The binding site on this bacterial DUF5615 domain-containing protein posed a mixed chemical problem. A helix presented leucine side chains beside a polar glutamine, while a neighbouring strand offered backbone hydrogen bonds amid both charged and nonpolar residues. The binder, a nanobody (VHH), had to cover the nonpolar surface without leaving buried polar groups unpaired.

Target sequence: MKFLLDQNLPVRLIDAITAFDHEVEHVRLMGLATAGDREIWALAASRGAVVVSKDKDFLLLAQLSASGQPLVHLNLGNCSNDELYAIVRRDWTSVVARLTDGAAIVEVRP

Starting nanobody: QWQLVESGGGLVQAGGSLRLSCTASGFSVSDYVMGWYRQTAGNEREWVALILDSGTIYYADSVKGRFTISRDNAKNTVYLQMNSLKPEDTAVYYCTALVWDDEEFVGYRYWGQGTPVTVSS

The two are predicted to dock like this:
Amino acid sequence: MKFLLDQNLPVRLIDAITAFDHEVEHVRLMGLATAGDREIWALAASRGAVVVSKDKDFLLLAQLSASGQPLVHLNLGNCSNDELYAIVRRDWTSVVARLTDGAAIVEVRP
Amino acid sequence: QWQLVESGGGLVQAGGSLRLSCTASGFSVSDYVMGWYRQTAGNEREWVALILDSGTIYYADSVKGRFTISRDNAKNTVYLQMNSLKPEDTAVYYCTALVWDDEEFVGYRYWGQGTPVTVSS
């Protein structure tokens, strides 16, 4: 499974997700740090990637999407990067299982 | 079991009107995001209109001012009123629902079988 991390997530989150043997890209490493949400969504669609973001504005894009690529919404509130990495290590197996079952949106909470 | 059943498609002359219906069973149309998509042969489905559970409505630019989405909660039905139809509107029209599972925090998208619309010049 391929994931695309938006510009607001730490680049080191790649390491936490790649531990589950998935492909992970980050928009900042692709030279797209200033890309808007619609551009990021379109890029994910073209690459068959699941968008990963804290930004609730992606919820609307997932609701409008015809392409069928899913969203992982990290609804975590204020948290440190270390807390974020721990939550991802805790939940990512379940996230992948729900996406594999055909979920259009998977929400992760503290 | 959850179902979406579309009806109301057919053949119409350019400039004419059609009203599509989508009746849901197994869930209430007022509880979830409902919408209409369309697909021409060899192409991906494209978004047409969306009505959120809040009642907020969105339209694709290509149909704004001509199409109206609405819902009738008593009949558990979502409508697409299509006016000033053009040959470019020829497609199979699909009803869709984005159904949220509050226990698992996941959303699933469901599709109807489709209803074909042909607009002749």

Nothing was measured in a laboratory: every structure and every effect was a computed prediction. Residues were numbered sequentially along each chain, not by an antibody scheme.

In the starting model, the target helix and adjoining loop (Leu60 to Ala66) were met by the binder's framework residues Tyr37 and Trp47, CDR2 residues Leu50 and Tyr58, and CDR3 residues Leu98 and Arg109. CDR3 also ran along the target strand (Ala104 to Glu107), pairing with it backbone to backbone. Each mutant was made from and compared with the current lead, initially the starting nanobody.

## Mutant 1

Predicted binding was greatly reduced by p.Leu52Thr/p.Leu98Ile/p.Glu104Leu/p.Phe105Gly. In the lead, binder Leu98 and, marginally, Leu52 touched target Gln63, Glu104 formed a salt bridge with target Arg98, and Phe105 lay against target Glu107 and Arg109. The mutant could not be placed reliably on the target, so the loss could not be traced to any one contact.

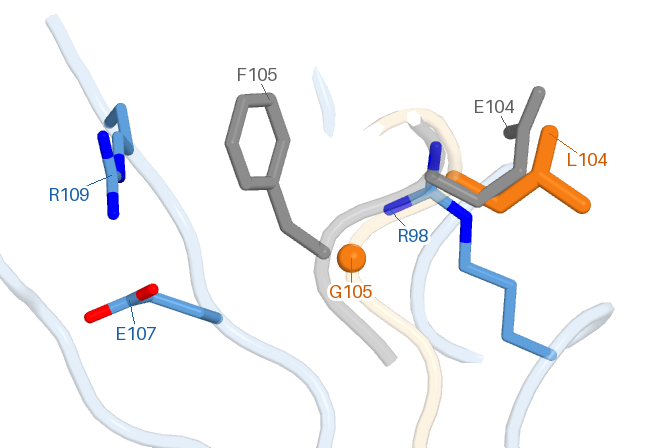
Mutations p.Phe105Gly and p.Glu104Leu, overlaid on the lead's pose near target Arg98, Glu107 and Arg109, with old side chains gray, new ones orange and target residues blue. Dashes in these pictures mark polar contacts in a single prediction; the text follows the consensus of the predictions, so the two can differ.

## Mutant 2

With p.Leu52Arg/p.Phe105Arg, predicted binding was essentially unchanged, and the lead was retained. Binder Arg52 turned a marginal contact with target Gln63 into a hydrogen bond. Arg105 kept the backbone bond and packing of the phenylalanine but brought a positive charge close to target Arg109. The new bond and the repulsion may have offset each other.

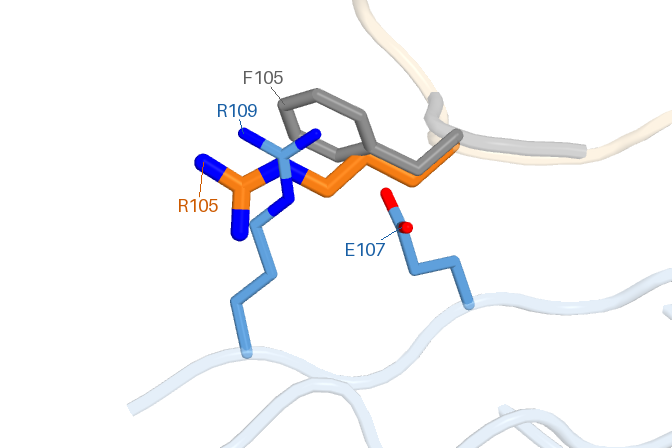
Mutation p.Phe105Arg beside target Glu107 and Arg109.

## Mutant 3

The combination p.Leu98Phe/p.Phe105Trp/p.Gly107Leu/p.Tyr108Phe was predicted to impair binding severely. Binder Leu98 had rested on target Gln63, Phe105 and Gly107 had paired with the target strand, and Tyr108 had covered target Asp101 to Ala103. Enlarging three residues at once may have crowded the interface, although no dependable model of the complex emerged to show this.

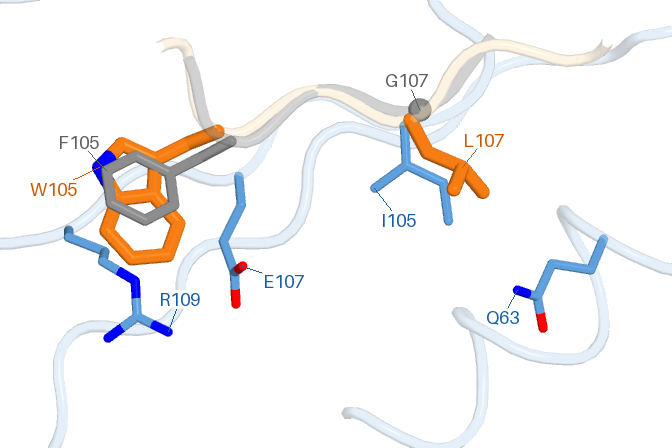
Mutations p.Phe105Trp and p.Gly107Leu with target Gln63, Ile105, Glu107 and Arg109.

## Mutant 4

Predicted binding fell sharply with p.Phe105Asp/p.Val106Trp, and the bound arrangement became uncertain. Aspartate put a negative charge where the binder's phenylalanine had touched target Glu107, while tryptophan replaced a compact valine lying against target Arg98 and Val106. Charge repulsion and excess bulk were both plausible causes.

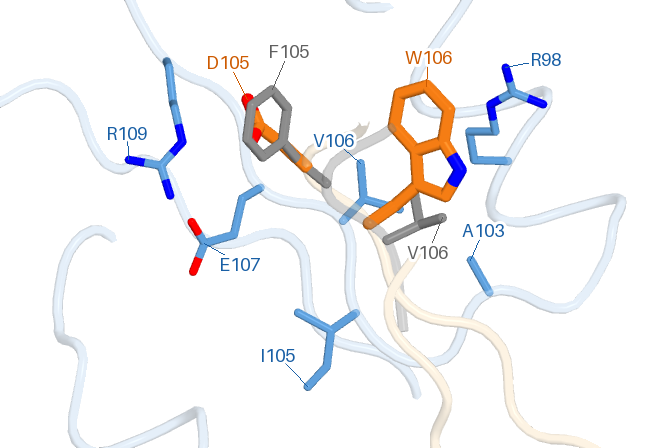
Mutations p.Phe105Asp and p.Val106Trp near target Arg98, Val106, Glu107 and Arg109.

## Mutant 5

Introducing p.Leu50Tyr/p.Leu98Phe/p.Phe105Ile/p.Arg109Gln greatly reduced predicted binding. Binder Leu50, Leu98 and Arg109 had all converged on target Gln63, the leucines by packing and the arginine through a hydrogen bond to its backbone. Two added aromatic rings may have been too much for this space, but without a reliable complex the mutations at 105 and 109 could not be excluded.

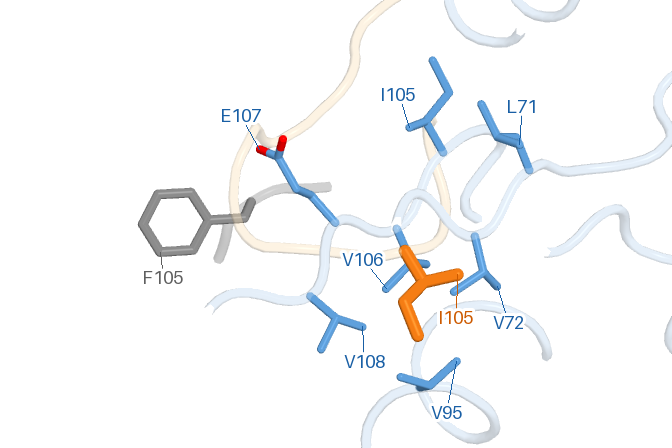
Mutation p.Phe105Ile, overlaid on the lead's pose, with target residues including Ile105, Val106 and Glu107.

## Mutant 6

For p.Leu52Ile/p.Phe105Met/p.Tyr108Ile/p.Arg109His, predicted binding was far weaker, and no new contacts could be assigned. Binder Tyr108 had spread over target Asp101, Gly102 and Ala103, and Arg109 had reached the backbone of target Gln63. The shorter replacements may have fallen short of these partners, though neither was tested alone.

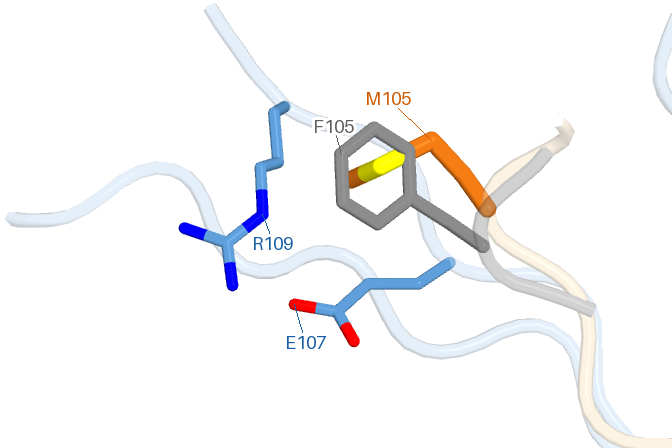
Mutation p.Phe105Met beside target Glu107 and Arg109.

## Mutant 7

The pair p.Trp100Asp/p.Phe105Tyr was predicted to impair binding strongly and gave no trustworthy complex. Binder Trp100 had covered target Ile105 and Glu107, so aspartate removed a broad nonpolar surface and introduced an acid near another acid. This seemed a likelier cause than the hydroxyl added at binder position 105, although the two were not separated.

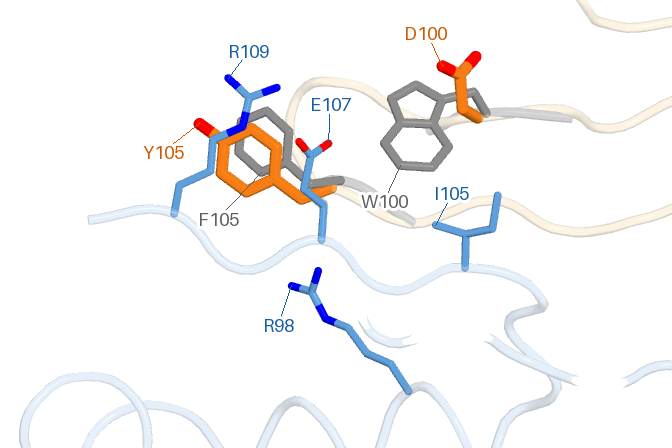
Mutations p.Phe105Tyr and p.Trp100Asp with target Arg98, Ile105, Glu107 and Arg109.

## Mutant 8

After p.Tyr58Val/p.Leu98Val/p.Tyr108Phe/p.Arg109Trp, predicted binding was greatly reduced. The valines shortened binder side chains that had met target Leu60 and Gln63, Phe108 lacked the tyrosine hydroxyl, and tryptophan replaced the arginine bonded to the helix backbone. A looser hold on the helix was one possible explanation, but the mutant's placement was too uncertain to confirm it.

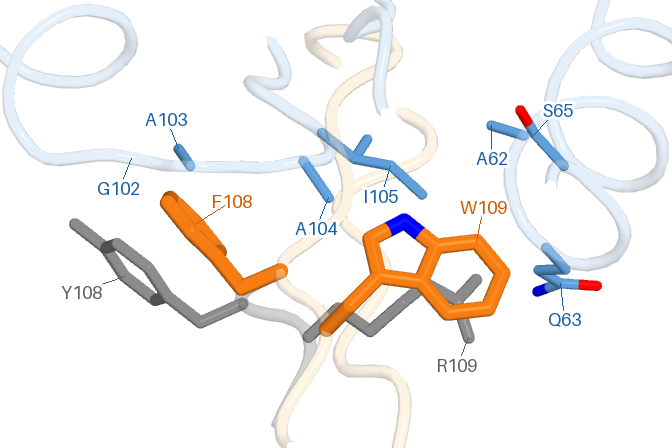
Mutations p.Arg109Trp and p.Tyr108Phe, overlaid on the lead's pose, near target Ala62, Gln63, Gly102 and Ala103.

## Mutant 9

With p.Glu104Ala/p.Val106Ala, predicted binding was improved, and this mutant became the current lead. Binder Ala104 gave up the salt bridge and only grazed target Arg98, whereas Ala106 still met target Arg98 and Val106. The salt bridge was therefore dispensable in this setting. Smaller side chains may have let CDR3 settle more easily against the strand, but the contacts alone did not explain the gain.

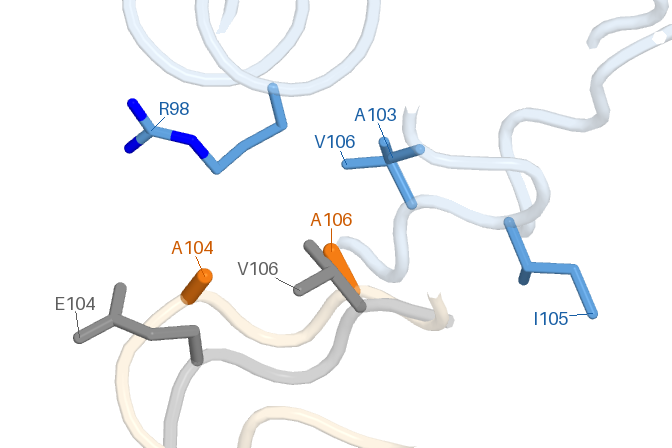
Mutations p.Val106Ala and p.Glu104Ala with target Arg98, Ala103, Ile105 and Val106.

## Mutant 10

Predicted binding was reduced by p.Phe105Leu/p.Tyr108Val. Binder Leu105 preserved the backbone bond to target Glu107 and the packing against Glu107 and Arg109. Val108, however, reached only target Ala103, losing the tyrosine's contacts with Asp101 and Gly102. That lost coverage was the more likely cause, and a contact gained between binder Leu50 and target Gln63 did not compensate.

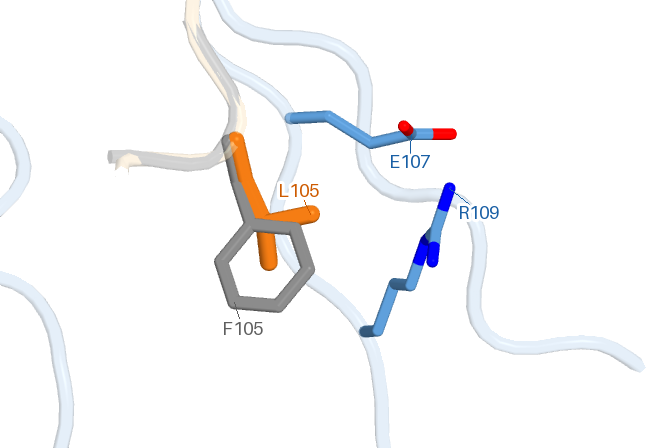
Mutation p.Phe105Leu beside target Glu107 and Arg109.

## Mutant 11

The mutations p.Ala104Leu/p.Phe105Gly left predicted binding about the same and were not adopted. Binder Leu104 made fuller contact with target Arg98 than alanine had, and Leu50 gained contact with target Gln63. Gly105 lost the ring's packing but kept the backbone bond to target Glu107. Either the gains balanced the loss, or the ring contributed little here.

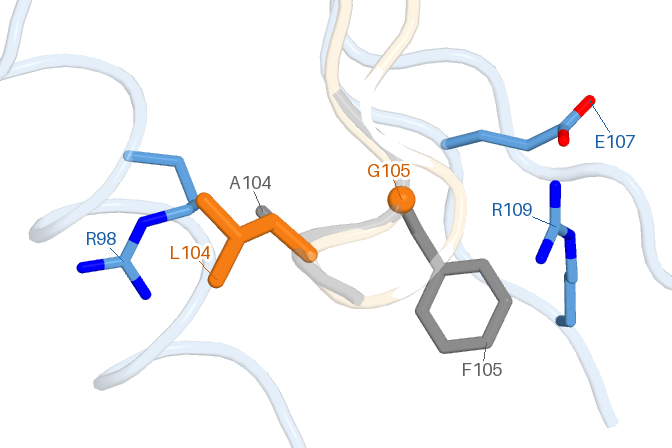
Mutations p.Phe105Gly and p.Ala104Leu with target Arg98, Glu107 and Arg109.

## Mutant 12

Introducing p.Ala106Leu/p.Gly107Val was predicted to impair binding severely, leaving no well-defined complex. In the lead, binder Ala106 sat against target Arg98 and Val106, and Gly107 hydrogen-bonded to the backbone of target Ala104 and Ile105. Such pairing requires a close approach of the two chains, which the added bulk may have prevented.

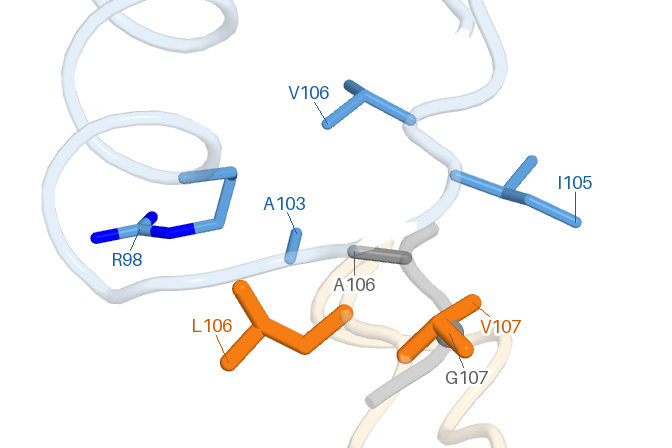
Mutations p.Gly107Val and p.Ala106Leu, overlaid on the lead's pose, near target Arg98, Ile105 and Val106.

## Mutant 13

Predicted binding dropped steeply with p.Leu98Ile/p.Ala104Leu/p.Phe105Gly/p.Tyr108His, and the new contacts could not be determined. Leu104 and Gly105 had been tolerated in mutant 11, which pointed to the additions at binder position 98, facing target Gln63, or 108, facing target Asp101 to Ala103. Loss of the tyrosine was plausible as a cause, but so was the combination of Ile98, Leu104 and Gly105, shared with mutant 1.

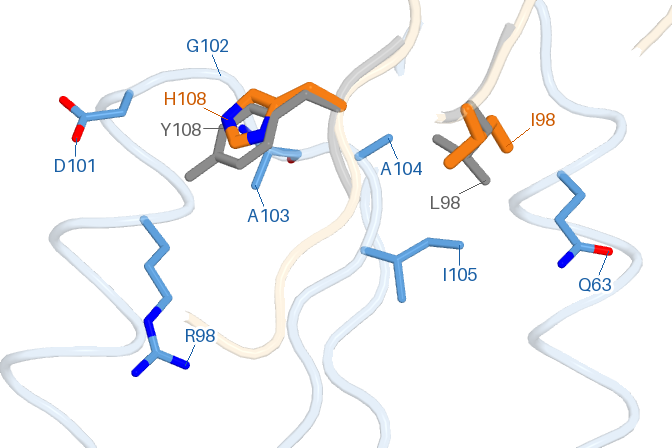
Mutations p.Tyr108His and p.Leu98Ile with target Gln63, Asp101, Gly102 and Ala103.

## Mutant 14

For p.Gly107Leu/p.Arg109Leu, predicted binding was effectively unchanged, so the lead stood. Binder Leu107 kept the strand pairing and added packing against target Ile105, showing that glycine was not obligatory. Leu109 exchanged hydrogen bonds to the backbone of target Ala62 and Gln63 for contact with Ala66 and Ser67. Binder Tyr37 and Trp111 also reached Ser67, but Tyr37 lost its bond to Gln63 and its packing with Leu64 and Ala66. These changes apparently cancelled.

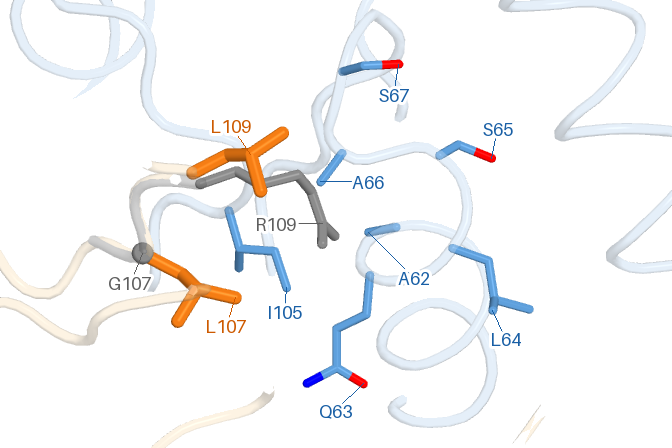
Mutations p.Gly107Leu and p.Arg109Leu with target Ala62 to Ser67 and Ile105.

## Mutant 15

The pair p.Ala106Trp/p.Tyr108Arg greatly reduced predicted binding, and no credible bound structure was obtained. As in mutants 4 and 12, a large residue occupied binder position 106, where alanine had fitted against target Arg98 and Val106, suggesting limited room. Removal of the tyrosine ring from target Asp101 to Ala103 may also have contributed.

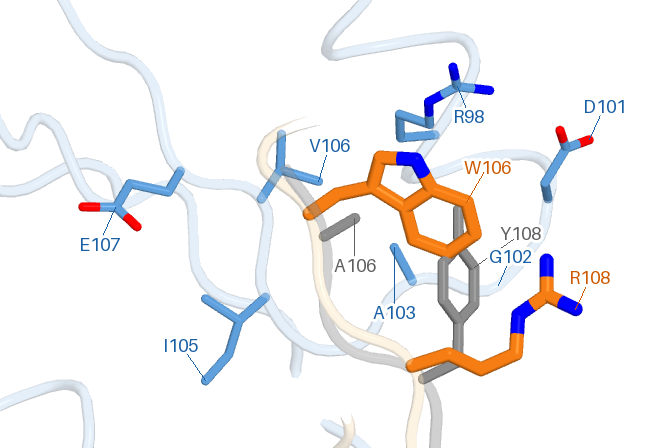
Mutations p.Ala106Trp and p.Tyr108Arg near target Arg98, Asp101 to Ala103 and Val106.

## Mutant 16

With p.Leu52Gln/p.Thr56Ser/p.Leu98Ile/p.Ala104Leu, predicted binding was greatly improved, and all four mutations passed into the current lead. Binder Gln52 hydrogen-bonded to target Gln63, which leucine had scarcely reached. Ile98 maintained packing against that glutamine, and binder Val33 and Leu50 joined it. Leu104 lay against target Arg98, whose long side chain offers nonpolar surface, while position 56 made no persistent contact before or after.

Fuller enclosure of Gln63, together with a polar partner for it, plausibly helped. However, a hydrogen bond from position 52 (mutant 2) and Leu104 (mutant 11) had each appeared without net benefit, so no single mutation could be credited.

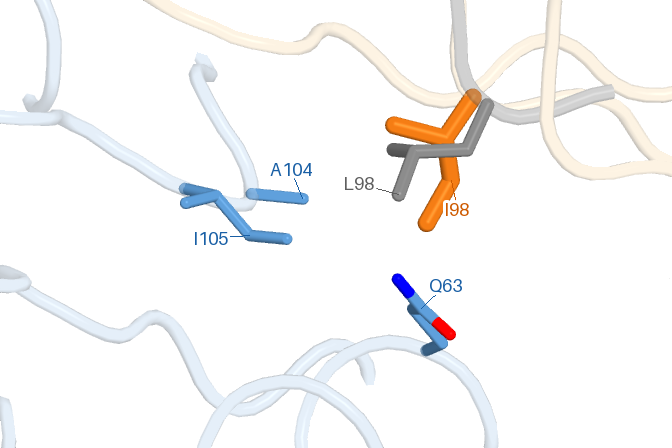
Mutation p.Leu98Ile with target Gln63, Ala104 and Ile105.

## Mutant 17

The set p.Val33Tyr/p.Leu50Asp/p.Tyr58Lys/p.Arg109Phe was predicted to impair binding heavily and yielded no reliable placement. All four binder positions had contacted the target helix. Charged residues replaced those against target Leu60 and Leu64, tyrosine added bulk near Gln63, and the phenylalanine side chain could not bond to the backbone of Ala62 and Gln63. Any of these could have been responsible.

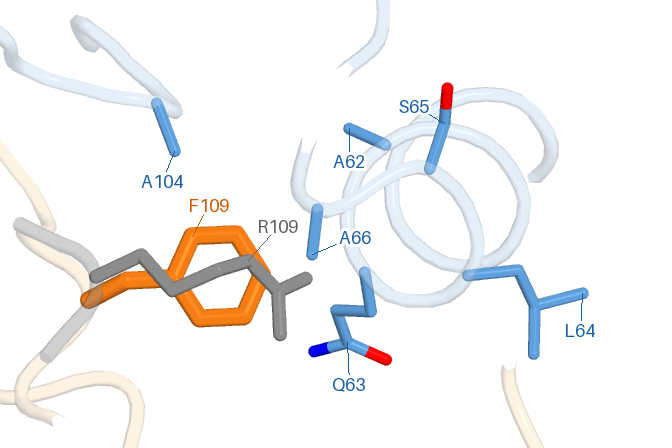
Mutation p.Arg109Phe near target Ala62 to Ala66 and Ala104.

## Mutant 18

Predicted binding was sharply reduced by p.Gln52Leu/p.Asp53Glu/p.Ile98Asp/p.Leu104Glu, and the complex was again poorly defined. Binder position 53 had made no lasting target contact, while Leu52 and Glu104 restored starting residues, undoing part of mutant 16. Asp98 was the leading suspect, because a carboxylate where isoleucine had packed against target Gln63 would be costly to bury.

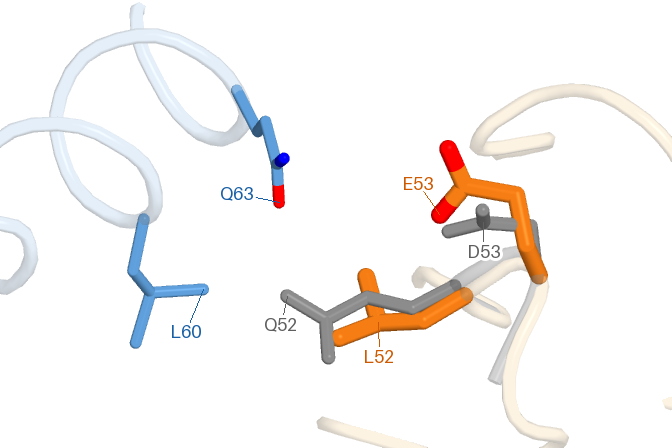
Mutations p.Gln52Leu and p.Asp53Glu, overlaid on the lead's pose, near target Leu60 and Gln63.

## Final design and site preferences

Mutant 16 was the best design overall, with a confidently modelled interface and predicted binding greatly improved over the start. Relative to the starting nanobody, it carried p.Leu52Gln/p.Thr56Ser/p.Leu98Ile/p.Glu104Leu/p.Val106Ala.

Final nanobody: QWQLVESGGGLVQAGGSLRLSCTASGFSVSDYVMGWYRQTAGNEREWVALIQDSGSIYYADSVKGRFTISRDNAKNTVYLQMNSLKPEDTAVYYCTAIVWDDELFAGYRYWGQGTPVTVSS

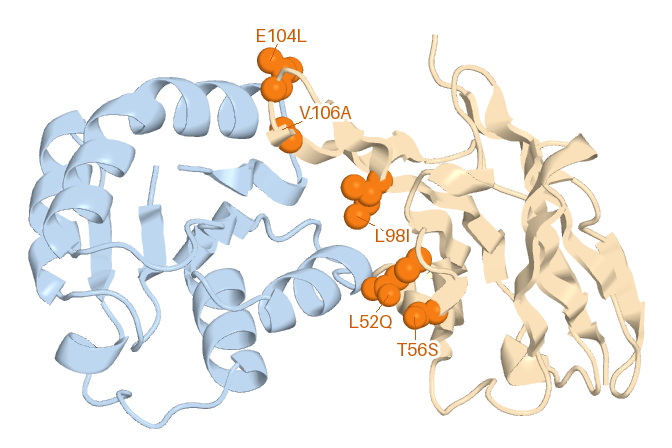
The whole final complex, with the target pale blue, the binder pale orange and side chains that differ from the start as orange spheres.

At the helix, the predictions favored surrounding target Gln63 with aliphatic binder residues (Val33, Leu50 and Ile98) and a hydrogen-bonding partner (Gln52). The binder's aromatic Tyr58 and Trp47 covered target Leu60 and Leu64, while Tyr37 and Arg109 bonded to the helix backbone.

At the strand, they favored backbone pairing through binder positions 105 and 107, where the side chain could vary in some settings. Around that pairing, the preferred binder had leucine at 104 and a small residue at 106 against target Arg98, Trp100 over target Ile105 and Glu107, and Tyr108 over target Asp101 to Ala103. A salt bridge to Arg98 was not required.

The predictions disfavored mutants with bulk at binder position 106, a replacement for Tyr108, aromatic rings at 50 or 98, or acidic residues at the packing positions 50, 98, 100 and 105. Because every mutant carried several mutations, these preferences were inferred from combinations and were not established one position at a time.